Nanobody substitutions against a Bacillota DUF503 domain-containing protein

The target was a DUF503 domain-containing protein from Bacillota: MKHRLGLLSLELHFPLAHSLKDKRAIVKSLIAKIRGRFNVSVAEVGHQEVWQRARIVIAVVSGNALEVEKTFAAITNFVESALAEGTILDATEELF

The starting nanobody, numbered sequentially like the target, was: QVQLVESGGGLVQAGGSLRLSCAASGAISSLAGMTWFRQAPGKEREFVAAVYIRRGTTTYLPSVKGRFTISRDNAKNTVYLQMSSLKPEDTAVYYCGGLPYEGGGPGNGDYYWGQGTQVTVSS

In silico complex, binder last:
């Protein structure tokens, strides 16, 4: 049996954010929802001072790569449905 | 360096239609999306619509959703804003914006900007 560590990086854009406070509220809420639905670690890692951008990274450990991939697909789909006024610019995955 | 040139603005009666165009040139492969913003006199520049290149998604200001359609012609590196059911409150200078993939465009903004095209909707 081989364990796998996965990282999913999501690059986000919020074209309707009117302030840094608005963007941070959206990102905080999204991170909380991801933590509530998935057994993962998640953090905002980029664009913290930009009103319309955020980068978040999600980490997961599993007993196999298929479960990592399924989890990341589910998270990506969830984020797309949860973002009413935002979008994913790019999603990248790394396996270790 | 990205250059953006808008066209298609003008005077139109309420209920009418216009199509705006934005031709992009230069380092266009560095763009994650192309956008339209507008600025009415005395107001801040406001987001109108975006099309995102890698995922092909679109996003709209709620007050224009269903009336405006953003589209892209890959062969011409041109983005369009089809505007219909125009209202006097749509009167503004419309700016094309290029969203850089790596963050920050020239200067202090997140976007490359065109020079703008005036849209005036009379009642």
């Amino acid at each position: 049996m081989k364990h796998r560590l996965g990282l999913l990086s999501l690059e986000l854009h919020f074209p309707l954010a009117h302030s840094l406070k608005d963007k941070r509220a959206i990102v905080k809420s999204l991170i909380a929802k991801i933590r509530g639905r998935f057994n993962v670690s998640v953090a905002e890692v980029g664009h913290q001072e930009v009103w319309q951008r955020a980068r978040i990274v999600i980490a997961v450990v599993s007993g196999n790569a298929l479960e990592v991939e399924k989890t990341f697909a589910a998270i990506t789909n969830f984020v797309e449905s949860a973002l009413a006024e935002g979008t994913i610019l790019d999603a990248t995955e790394e396996l270790f | 360096q990205v250059q953006l040139v808008e066209s298609g603005g003008g005077l139109v009666q309420a209920g009418g239609s216009l199509r705006l165009s934005c031709a992009a040139s230069g380092a266009i492969s560095s763009l994650a999306g192309m956008t339209w913003f507008r600025q009415a006199p005395g107001k801040e520049r406001e987001f109108v619509a975006a099309v995102y290149i890698r995922r092909g998604t679109t996003t709209y200001l709620p007050s224009v959703k269903g009336r405006f359609t953003i589209s892209r012609d890959n062969a011409k590196n041109t983005v369009y804003l089809q505007m219909s059911s125009l209202k006097p409150e749509d009167t503004a200078v419309y700016y094309c914006g290029g969203l850089p993939y790596e963050g920050g465009g020239p200067g202090n903004g997140d976007y490359y900007w065109g020079q703008g095209t005036q849209v005036t909707v009379s009642s």

All structures and effects described here were predicted, and none came from measurement.

L31->F + P100->V + D110->F appeared to improve predicted binding to the target. In CDR3, D110 had only grazed target V50, whereas F110 packed against H47, V50 and R53, a patch that plausibly suited a ring better than a carboxylate. V100 kept the backbone hydrogen bond to target R53, and CDR1 position 31 still made no steady contact. Binder E102 gained a salt bridge to target R55 but approached the like-charged E11. No substitution could be credited alone, and all three entered the parent sequence.

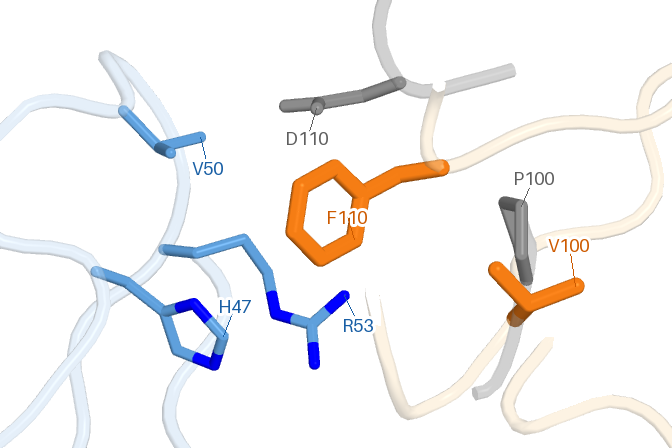
D110->F and P100->V are shown with target H47, V50 and R53, with old side chains gray, new ones orange and target residues blue. Here and below, any dashes link polar atoms that lie close in one sampled model; the description keeps to bonds found in a majority of the models.

Our model estimated that A32->M + L99->W + Y101->W + F110->G greatly diminished binding. In the parent sequence, A32, L99 and Y101 all leaned on target L89. Enlarging all three may have crowded it, while glycine removed the ring at 110. The mutant could not be placed reliably and was dropped.

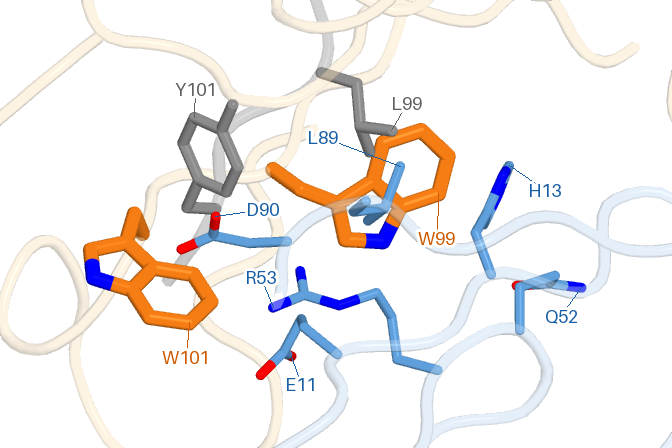
L99->W and Y101->W are shown with target E11, H13, Q52, R53, L89 and D90.

The Y52->E + R55->W + Y101->F + F110->Q mutant was expected to bind far more weakly than the parent sequence. In CDR2, Y52 had hydrogen-bonded to target H13 and lain against H13, T87 and L89, while binder R55 had formed a salt bridge with target E80. No dependable complex emerged, perhaps because that charge pair disappeared along with the rings at 52 and 110.

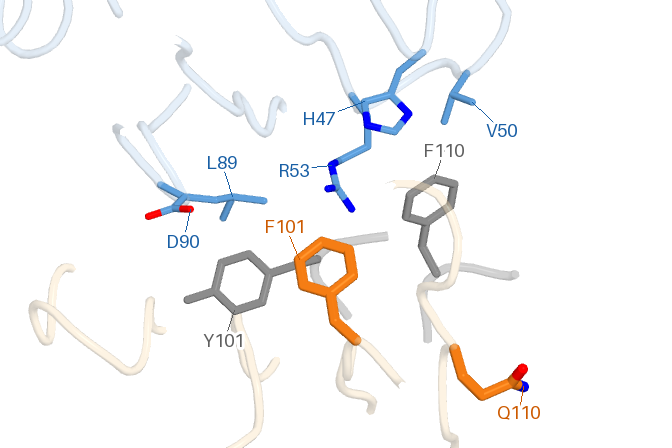
Y101->F and F110->Q are overlaid on the parent complex near target H47, V50, R53, L89 and D90.

A32->G appeared to improve modelled binding. Removing this CDR1 methyl group loosened the contact with target L89, so local packing did not explain the gain. In CDR3, however, Y101 reached target E11, and N108 and G109 gained backbone hydrogen bonds to target Q52 and R53, respectively. Binder E102 moved away from target E11, while the Y101 bond to target R53 and the T59 contact with target P15 were lost. Glycine may have let the loops settle differently, and it was carried forward.

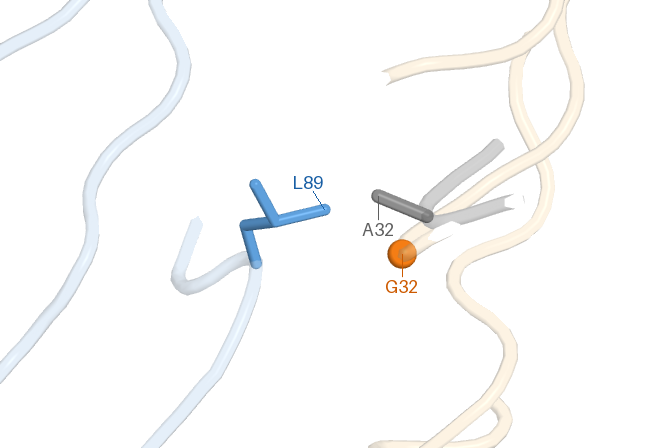
A32->G is shown with target L89.

Our model estimated that R55->E + Y101->D + Y111->F sharply diminished binding. The mutant had no reliable placement. Its new acids would probably have been repelled by target E80, previously paired with binder R55, and by target E11 and D90, previously touching binder Y101. F111 also lacked the hydroxyl of Y111, a CDR3 residue that had hydrogen-bonded to target H13 and Q52.

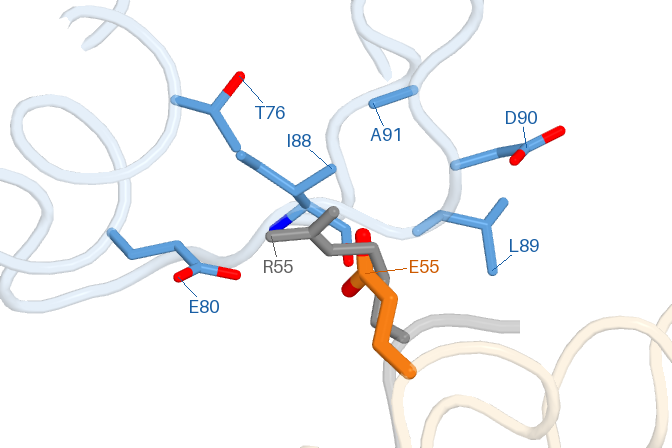
R55->E is overlaid on the parent complex near target T76, E80 and I88.

The G32->A + Y52->R + R54->H + E102->Q mutant was predicted to bind much more weakly than the parent sequence. It sat differently on the target, with R52 forming salt bridges to target E69 and E93 in place of the tyrosine's contacts around H13. Binder R54 had paired with target D90, but H54 found no steady partner, nor did Q102, and A32 merely brushed target A73. The new charge pairs apparently did not compensate.

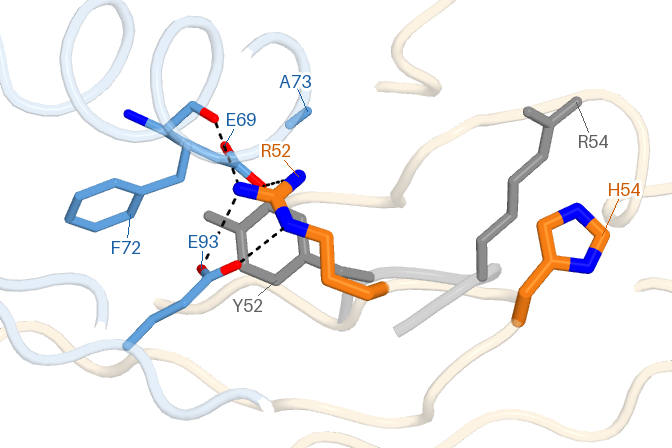
Y52->R and R54->H are shown near target E69, F72, A73 and E93, with the parent overlaid on the mutant complex.

Y101->I appeared to impair predicted binding. Isoleucine still touched target E11, L89 and D90, and made a backbone hydrogen bond to R53. However, binder N108 lost its contacts with target W51 and Q52, and G109 lost its bond to target R53. The cost may therefore have arisen farther along CDR3. The parent sequence kept Y101.

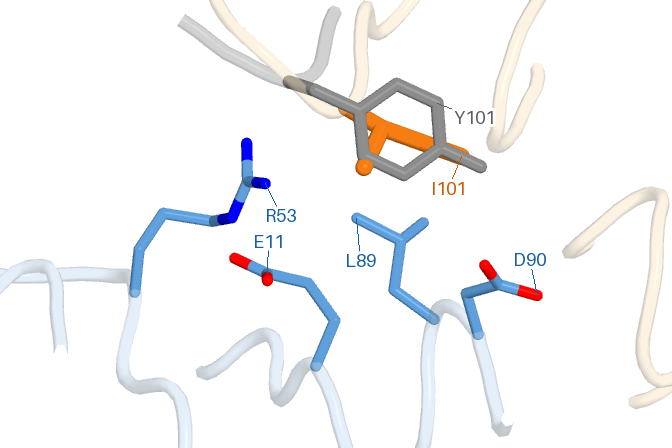
Y101->I is shown with target E11, R53, L89 and D90.

Our model estimated that L99->D + N108->T + G109->Y severely diminished binding. L99 had rested against target H13 and L89, where burying a charge would probably be costly. The other substitutions may have distorted the CDR3 backbone that bonded to target Q52 and R53, although no trustworthy structure emerged to show this.

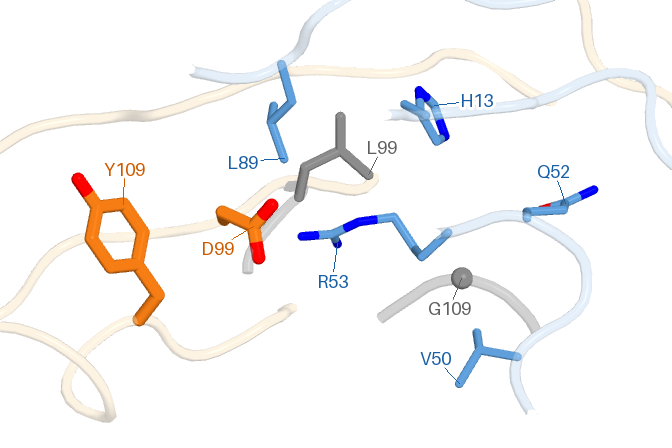
G109->Y and L99->D are overlaid on the parent complex near target H13, V50, Q52, R53 and L89.

The F110->L mutant was expected to show far weaker binding than the parent sequence. Phenylalanine had covered target H47, V50 and R53, and this substitution alone left the binder without a well-defined position. Since leucine is also hydrophobic, the patch seemed to need the size or flat face of the ring.

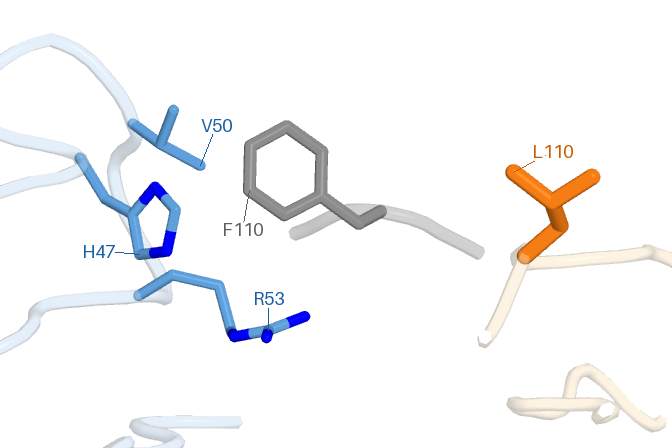
F110->L is overlaid on the parent complex near target H47, V50 and R53.

Y52->G + Y101->D + G109->Q appeared to impair computed binding greatly. Glycine removed the side chain spanning target H13, T87 and L89, aspartate would have faced the acidic E11 and D90, and glutamine may have restricted the backbone near target R53. These explanations remained inferences because the mutant's placement was uncertain.

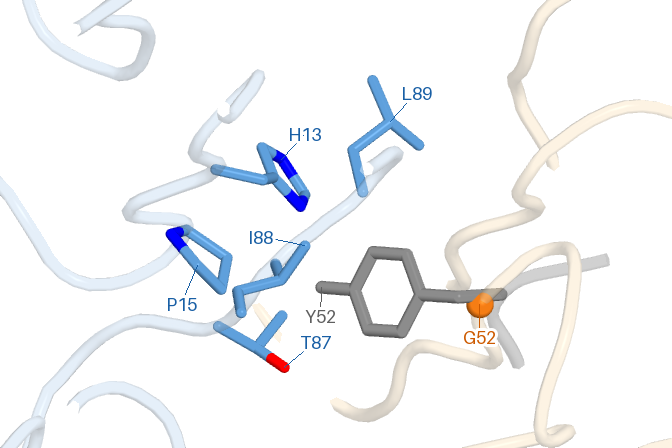
Y52->G is overlaid on the parent complex near target H13, T87 and L89.

Our model estimated that N108->D + G109->A + F110->R greatly diminished binding. Arginine would have put a positive charge beside target R53, where the ring had lain. The other two substitutions altered the stretch that had met target W51, Q52 and R53. No convincing complex was found.

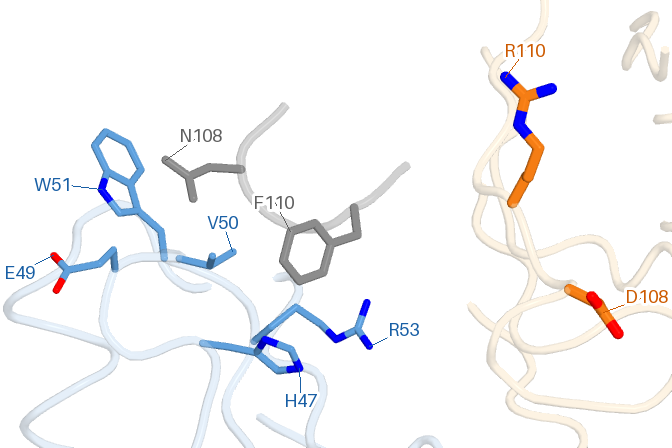
F110->R and N108->D are overlaid on the parent complex near target H47, V50, W51 and R53.

The T35->S + Y52->A + E102->D + G109->P mutant was predicted to bind far more weakly than the parent sequence. T35 and E102 had only skimmed target H13 and H47, respectively. Losing the Y52 ring and stiffening CDR3 with proline seemed likelier causes, but neither was isolated, and the binding geometry was unresolved.

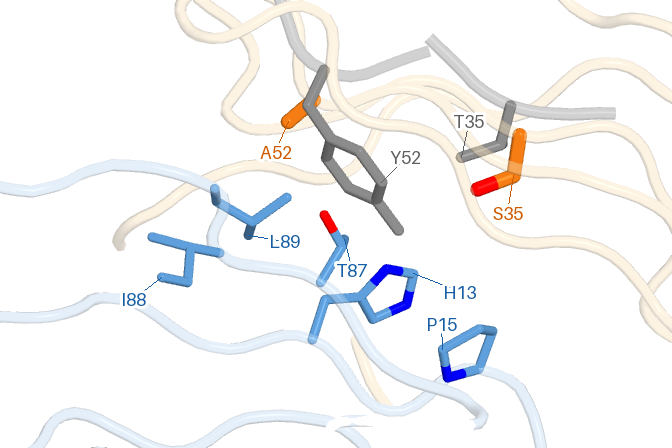
Y52->A and T35->S are shown with target H13, P15, T87, I88 and L89.

G32->A + V100->P + Y101->L appeared to impair modelled binding severely. A32 packed against target L89 again, and P100 kept the backbone bond to target R53. L101 also bonded to R53 but lost the tyrosine's packing on target E11, L89 and D90. Binder N108 and G109 released target W51, Q52 and R53, suggesting a looser fit along CDR3.

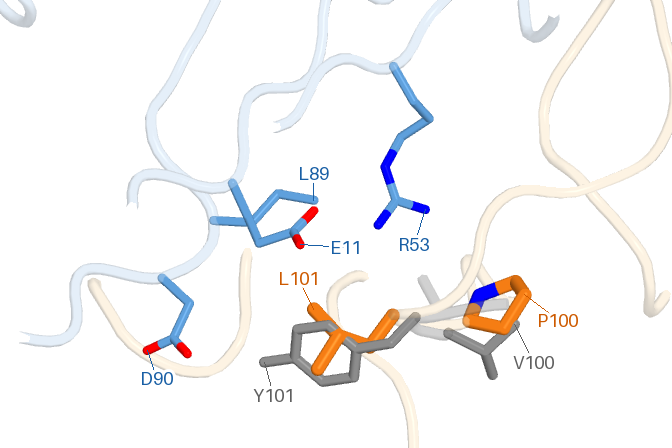
Y101->L and V100->P are shown with target E11, R53, L89 and D90.

Our model estimated that I53->M + T57->D + Y101->I + E102->Q boosted binding. In CDR2, D57 turned a faint contact with target T87 into a hydrogen bond, while position 53 still had no steady partner. I101 packed against target E11 and D90 and bonded through its backbone to R53. Q102 lightly touched target E11, H47, R53 and R55, where a neutral amide may have avoided repulsion from E11.

Binder R54 gained a salt bridge to target E80 and took over packing on I88 from binder R55, which now lay against E80. Binder N108 lost its contacts with target W51 and Q52. Because Y101->I alone had been unfavorable, its companions presumably offset its cost or changed its setting. This mutant became the parent sequence.

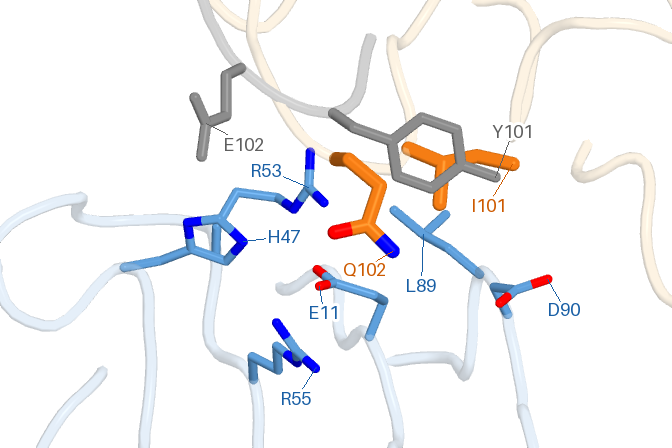
Y101->I and E102->Q are shown with target E11, H47, R53, R55, L89 and D90.

The G32->V + Q102->K + Y111->L mutant was expected to bind much more weakly than the new parent sequence. Valine added bulk near target L89, lysine would have approached the positive target R53 and R55, and leucine could not reproduce the Y111 hydrogen bond to target H13. Any of these could have contributed, and the mutant had no settled position.

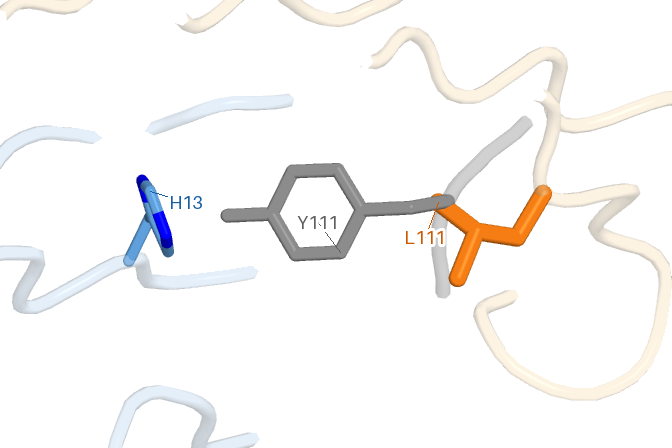
Y111->L is overlaid on the parent complex near target H13.

G32->A + V100->Y + Q102->D + F110->D appeared to impair predicted binding sharply. The binder shifted, bringing A32 against target H13 and leaving positions 100, 102 and 110 without steady contacts. Gone were the F110 packing, the V100 backbone bond to target R53 and the Y111 bond to target H13, suggesting that CDR3 had largely disengaged.

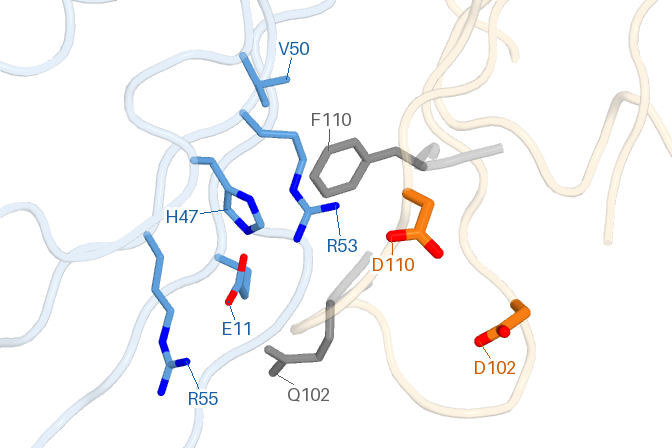
F110->D and Q102->D are shown with target E11, H47, V50, R53 and R55.

Our model estimated that Y52->H + R54->Y + R55->N + I101->R greatly diminished binding. Both arginines that had paired with target E80 were removed, and histidine offered a smaller, more polar ring to target H13, T87 and L89. R101 might have complemented target E11 and D90, but no reliable complex supported that idea.

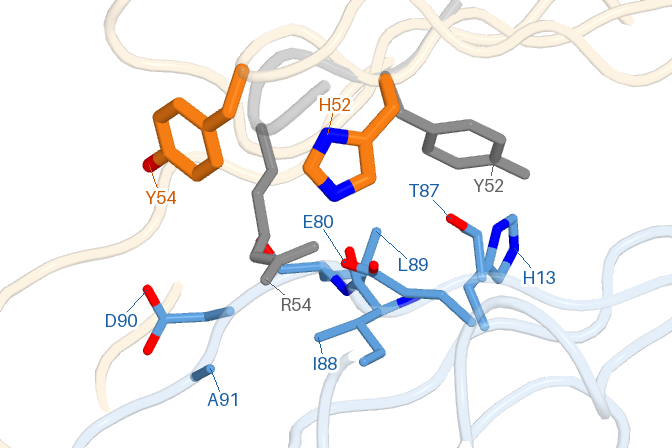
Y52->H and R54->Y are overlaid on the parent complex near target H13, E80, T87, I88 and L89.

The best design carried L31->F + A32->G + I53->M + T57->D + P100->V + Y101->I + E102->Q + D110->F. Its interface was modelled with confidence, and its predicted binding was far better than that of the starting nanobody.

Its sequence was: QVQLVESGGGLVQAGGSLRLSCAASGAISSFGGMTWFRQAPGKEREFVAAVYMRRGDTTYLPSVKGRFTISRDNAKNTVYLQMSSLKPEDTAVYYCGGLVIQGGGPGNGFYYWGQGTQVTVSS

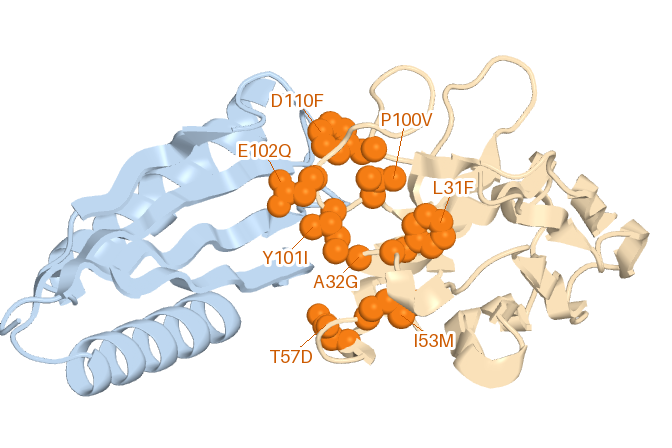
The whole final complex is shown with the target pale blue, the binder pale orange and side chains differing from the start as orange spheres.

Overall, the predictions favored phenylalanine at binder position 110 against target H47, V50 and R53, and glycine at 32, both supported by single substitutions. Contacts and combined mutants pointed to binder Y52 and L99 around target H13 and L89, with Y52 and Y111 hydrogen-bonding to H13, and to arginines at 54 and 55 opposite target E80. The best design also bonded to target T87 through D57 and to target R53 through the backbone at 100 and 101, while framework F47, T59 and P62 covered the target loop at P15 and L16. Isoleucine at 101 was favored only in combination, in a mutant that also had a neutral residue at 102.

The predictions disfavored replacing the binder's F110, even with leucine. On the less direct evidence of combined mutants, they also argued against losing Y52 or Y111, placing acids at 55, 99 or 101, crowding target L89, and replacing the flexible glycine at binder position 109.